Our target was a helicase from Bdellovibrio.

Target sequence: MKRSNELLPFTSDGCSMSPNGTPKEPEAFLQCCVRHDYHYWQGGTVEQKAGADEELRSCISNASDKKTGDLYWVGVRVGGGPEFKTPFRWGYGWRQHRGYDALSADEEEQVFTKTKDIDWDGIYRSLKK

Starting binder: QEELKEKAEEIMRLYFGGDYDDMSPAERKEYEEIRKMIQKLMDEGDDEELISFLKALISALKNQ

The predicted pose of the binder on its target:
Amino acid sequence: MKRSNELLPFTSDGCSMSPNGTPKEPEAFLQCCVRHDYHYWQGGTVEQKAGADEELRSCISNASDKKTGDLYWVGVRVGGGPEFKTPFRWGYGWRQHRGYDALSADEEEQVFTKTKDIDWDGIYRSLKK
Amino acid sequence: QEELKEKAEEIMRLYFGGDYDDMSPAERKEYEEIRKMIQKLMDEGDDEELISFLKALISALKNQ
């Protein structure tokens, strides 16, 4: 089967341009951000991005406070669009940019297959240093 | 506080790029959602933290 796009292995840099936590709890937001990166890695529709960003806001709010969650939300709303050239743009796992296209059946299969290969413990160990 | 408003306006200009009146309904909805959240953060105080965060975001947007 000829594929139109290729999903790269999942990677995460944590909270990217923001701290992974607070001085007292330096990894407090790490899980929130890694989960958010997982959604961004696979991309999808604009509604799916809005959902992922709200999930981040809620996750960080629970890990710290509502103000901090709201602050990170602003960051990803304006910094995470699919046309942004940084490694944390919406859909960053794909070789070709996809904008806000829904995933095709082939793309969903690639996400499923590559998800099974994720070494979650390895990712978190590398980010906690 | 005047610096904070200037940084917020710069972010909205950098991200949206155009005049509000030229935006689609979906773009205007997103603009208002972001504007309202930034205003909420300004109303909650701690201007130094918010200014520092907005400066970092402006730098990232300029590098796209």

Every structure and binding effect here was predicted, and none was measured.

We begin with two binder substitutions, L to M at position 41 and E to D at position 49. L41, in helix 2, rested against the target's K67, D70 and L71, while E49, in helix 3, also touched L71. The pair was expected to weaken binding greatly. No reliable bound arrangement emerged, so neither substitution could be singled out. The starting design remained the parent, our best so far.

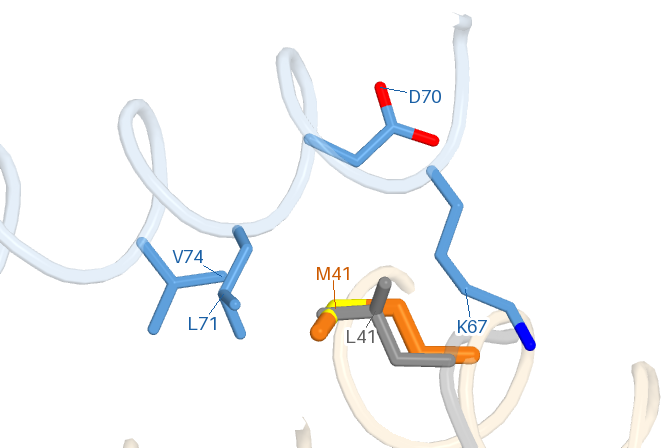
L to M at position 41, with the old side chain gray, the new one orange, and target K67, D70, L71 and V74 blue. Here and below, any dashes link polar atoms that lie close in one sampled model; a bond that most other predictions lack is treated as absent in the text.

Next came I to W at position 38 and L to Q at position 61, where the old residues touched target V74 and F84, respectively. This variant was worth a look, because predicted binding fell sharply. Its placement was uncertain. Crowding at 38 or polarity at 61 may have spoiled a hydrophobic contact.

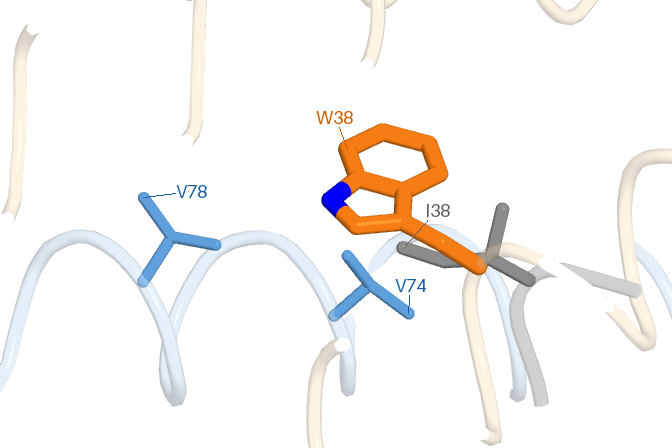
I to W at position 38, with target V74 and V78.

Now consider F to T at position 53, in helix 3, whose ring lay against target L71 and G75. This variant's predicted engagement remained about steady, and the parent stayed. Threonine kept L71, and binder L57 picked up target V74, perhaps offsetting the missing ring.

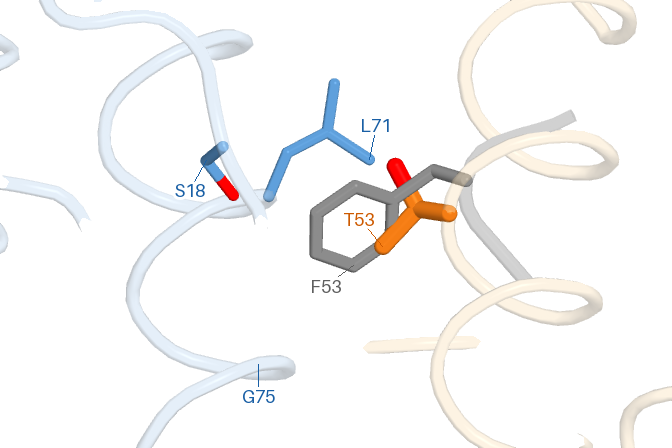
F to T at position 53, with target S18, L71 and G75.

In helix 1, Y to K at position 15 replaced a tyrosine that touched target V78 and hydrogen-bonded to the backbone of R77. The substitution greatly improved predicted binding, and this variant became the parent. Lysine still touched V78 but traded the hydrogen bond for a salt bridge with target E83. Its long carbon chain and positive tip probably suited a hydrophobic spot bordered by an acid.

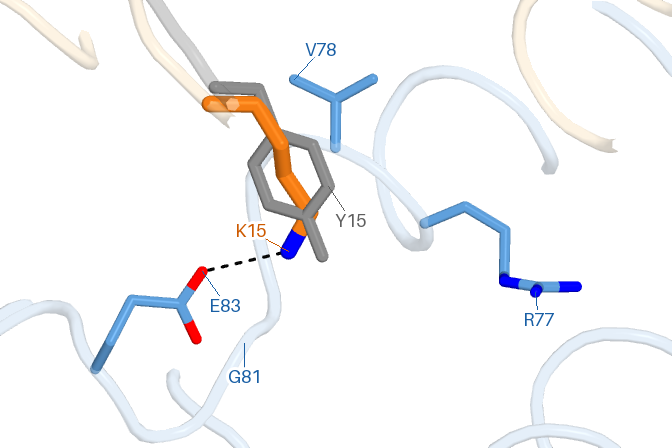
Y to K at position 15, with target R77, V78 and E83.

Then came K to I at position 15, replacing that lysine, and M to I at position 37, where methionine lay against target D70, W73 and V74. Together they were expected to weaken binding severely, and no dependable complex emerged. Isoleucine could not form the E83 salt bridge, a plausible cost, although this variant did not separate the two effects.

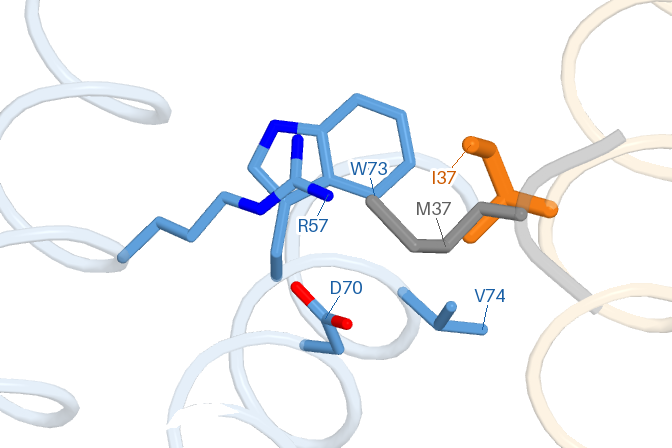
M to I at position 37, with target D70, W73 and V74.

Another variant paired E to D at position 32, which had no stable target contact, with M to V at position 37, facing target D70, W73 and V74. It deserved a look because predicted binding hardly moved, leaving the parent in place. Valine kept methionine's partners, suggesting that a smaller hydrophobic residue sufficed. Notice that binder E33 also lost its salt bridge to target R77, with no evident net cost.

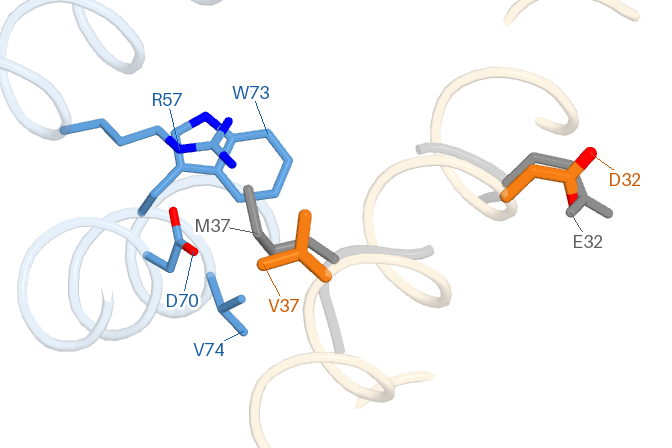
M to V at position 37 and E to D at position 32, with target D70, W73 and V74.

L to V at position 50 shortened a helix 3 residue that only grazed target L71. Modelled engagement stayed much the same, and the substitution was not kept. Valine settled against L71 while binder E49 lost a salt bridge to target K67, possibly an even trade.

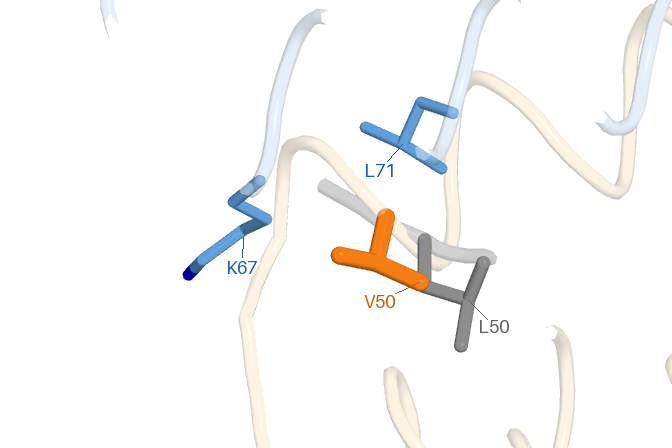
L to V at position 50, with target K67 and L71.

What about K to A at position 15, where lysine reached target V78 and E83? It greatly weakened predicted binding. Alanine still touched V78, but the salt bridge vanished, as did binder L61's contact with target F84 and binder Q64's hydrogen bond to target K85. This supported the idea that lysine's charged tip mattered.

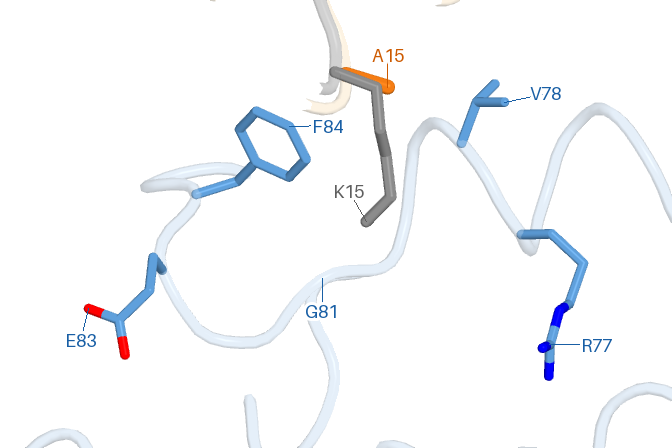
K to A at position 15, with target R77, V78, E83 and F84.

I to V at position 34 arrived with L to R at position 61. In the parent, I34 leaned on target R77 and V78, and L61 on F84. The combination was expected to weaken binding substantially. Valine touched target W73 instead, while arginine kept F84 and hydrogen-bonded to the V78 backbone. Either reduced coverage of V78 or a charge on this hydrophobic surface could have been responsible.

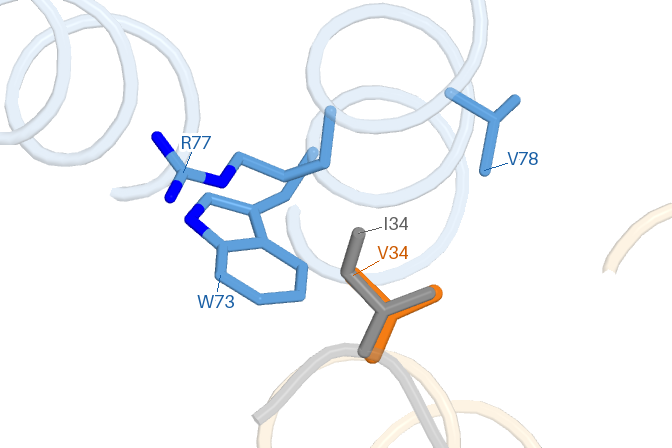
I to V at position 34, with target W73, R77 and V78.

F to A at position 53 removed the ring that met target L71 and G75. This one merited attention because it impaired predicted binding. Alanine kept only L71, as threonine had, and binder Q64 lost its hydrogen bond to target K85. Perhaps this position needed some bulk, which threonine supplied and alanine did not.

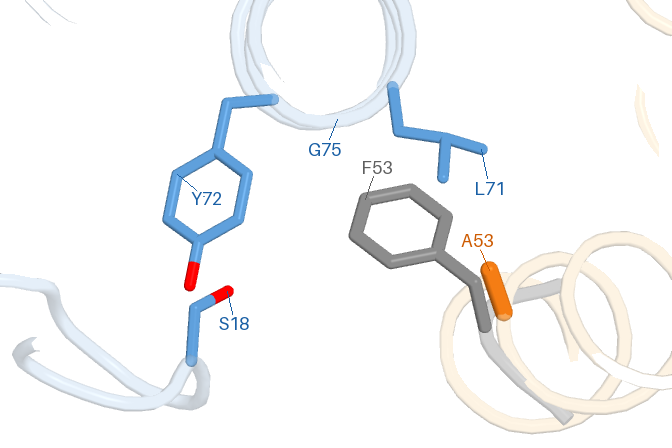
F to A at position 53, with target L71, Y72 and G75.

Back in helix 2, E to F at position 33 replaced a glutamate paired with target R77. This variant's predicted engagement faded, although the ring lay against target W73 and R77. Because that salt bridge had disappeared earlier without a net penalty, an awkward fit for the bulky ring seemed the likelier explanation.

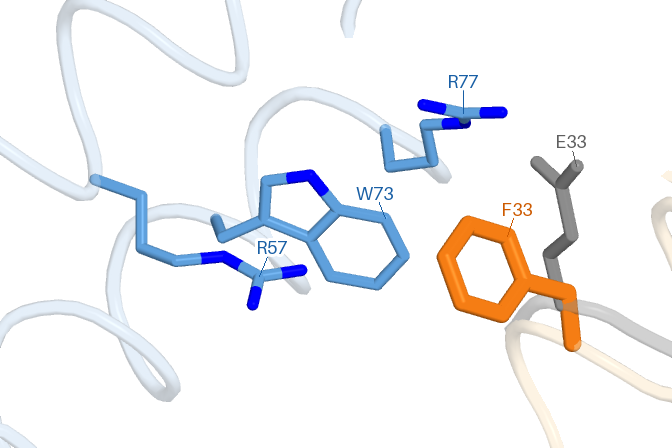
E to F at position 33, with target R57, W73 and R77.

At the binder's tail, Q to K at position 64 changed a residue that touched target F84 and hydrogen-bonded to the K85 backbone. The substitution weakened computed binding. Lysine gave up both contacts for one with target T86, so glutamine's amide probably anchored the tail better.

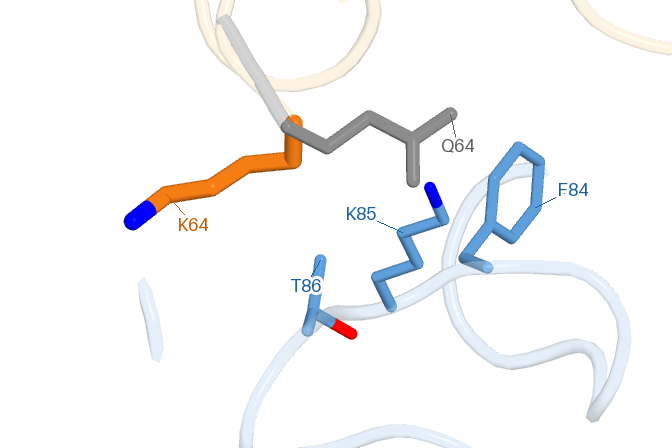
Q to K at position 64, with target F84, K85 and T86.

Take I to K at position 34, where isoleucine sat against target R77 and V78. It was expected to weaken binding greatly. The binder could not be placed with confidence, but a positive charge beside an arginine and a nonpolar valine was plausibly unwelcome.

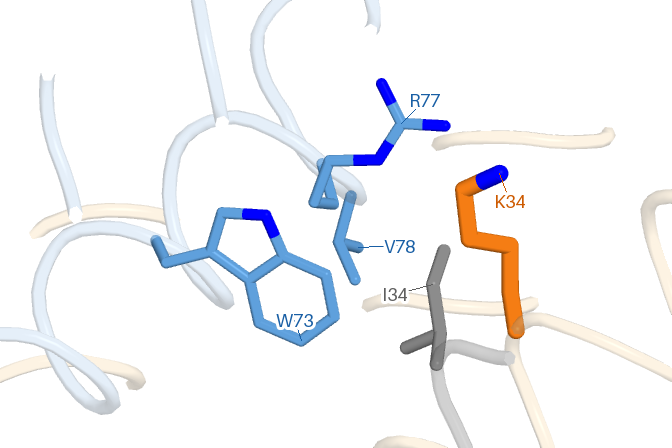
I to K at position 34, with target W73, R77 and V78.

L to Y at position 61 altered the helix 3 leucine touching target F84. It was worth examining because predicted binding dropped steeply. Yet tyrosine kept F84, reached target V78 and hydrogen-bonded to its backbone, while binder K15 gained hydrogen bonds to the target backbone too. These contacts did not explain the loss.

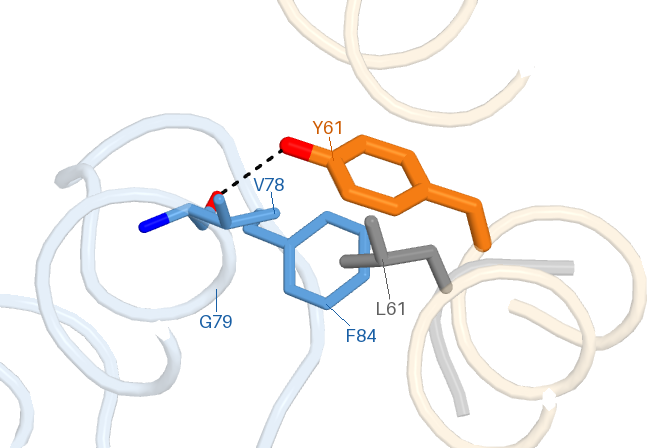
L to Y at position 61, with target V78, G79 and F84.

Now take E to A at position 33 together with A to W at position 60. E33 had paired with target R77, and A60, in helix 3, had touched target M17. This variant's predicted engagement intensified, and it became the parent. A33 merely brushed target W73, whereas W60 kept M17 and reached target G79, F84 and F88. The large ring plausibly filled a hydrophobic patch, but neither substitution was tried alone, so the credit stayed with the pair.

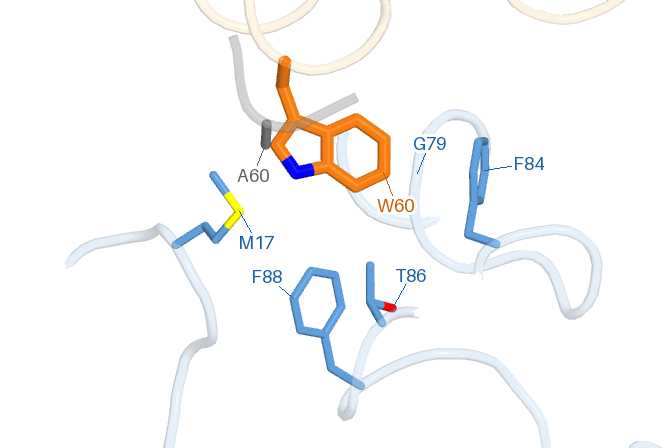
A to W at position 60, with target M17, G79, F84 and F88.

On that parent, M to V at position 37 again replaced the methionine facing target D70, W73 and V74. It had essentially no effect on predicted binding and was not kept. Valine held the same partners, and binder L41 gained contact with target K67. Once more, the shorter side chain seemed sufficient.

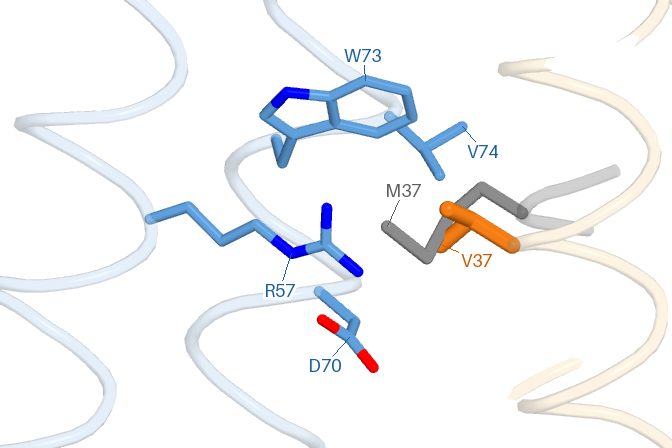
M to V at position 37, with target R57, D70, W73 and V74.

The best design overall thus carried Y to K at position 15, E to A at position 33 and A to W at position 60. It was predicted to bind far better than the start, with a confidently modelled interface.

Final binder: QEELKEKAEEIMRLKFGGDYDDMSPAERKEYEAIRKMIQKLMDEGDDEELISFLKALISWLKNQ

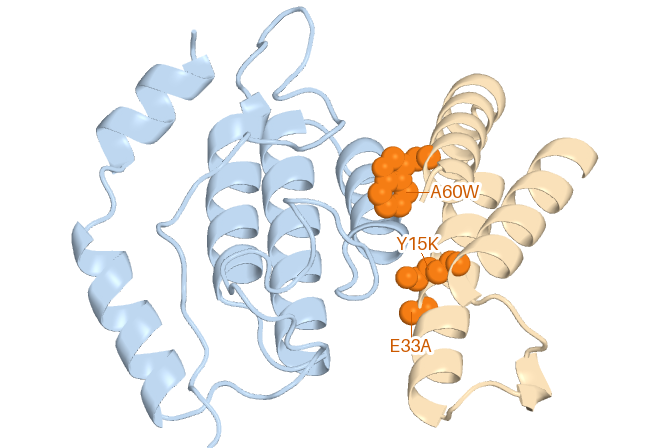
The final complex, with the target pale blue, the binder pale orange, and side chains differing from the start as orange spheres.

So what did this target want? The predictions favored hydrophobic coverage of its helix at L71, W73, V74 and V78, supplied by binder I11, I34, M37, I38, L41, F53 and L57. Around that core they favored complementary charges, most clearly binder K15 against target E83, with binder E30, K40, E44, D46 and E49 also forming salt bridges. Toward the target's F84 loop, they favored leucine at binder position 61, glutamine at 64 and tryptophan at 60, the last in company with alanine at 33.

The predictions tolerated valine at 37 or 50 and threonine at 53. They argued against losing the lysine at 15, and against lysine at 34 or 64, phenylalanine at 33, alanine at 53 and tyrosine at 61. Substitutions at 38, 41 and 49 fared badly only in pairs, so keeping the original residues there was the cautious choice.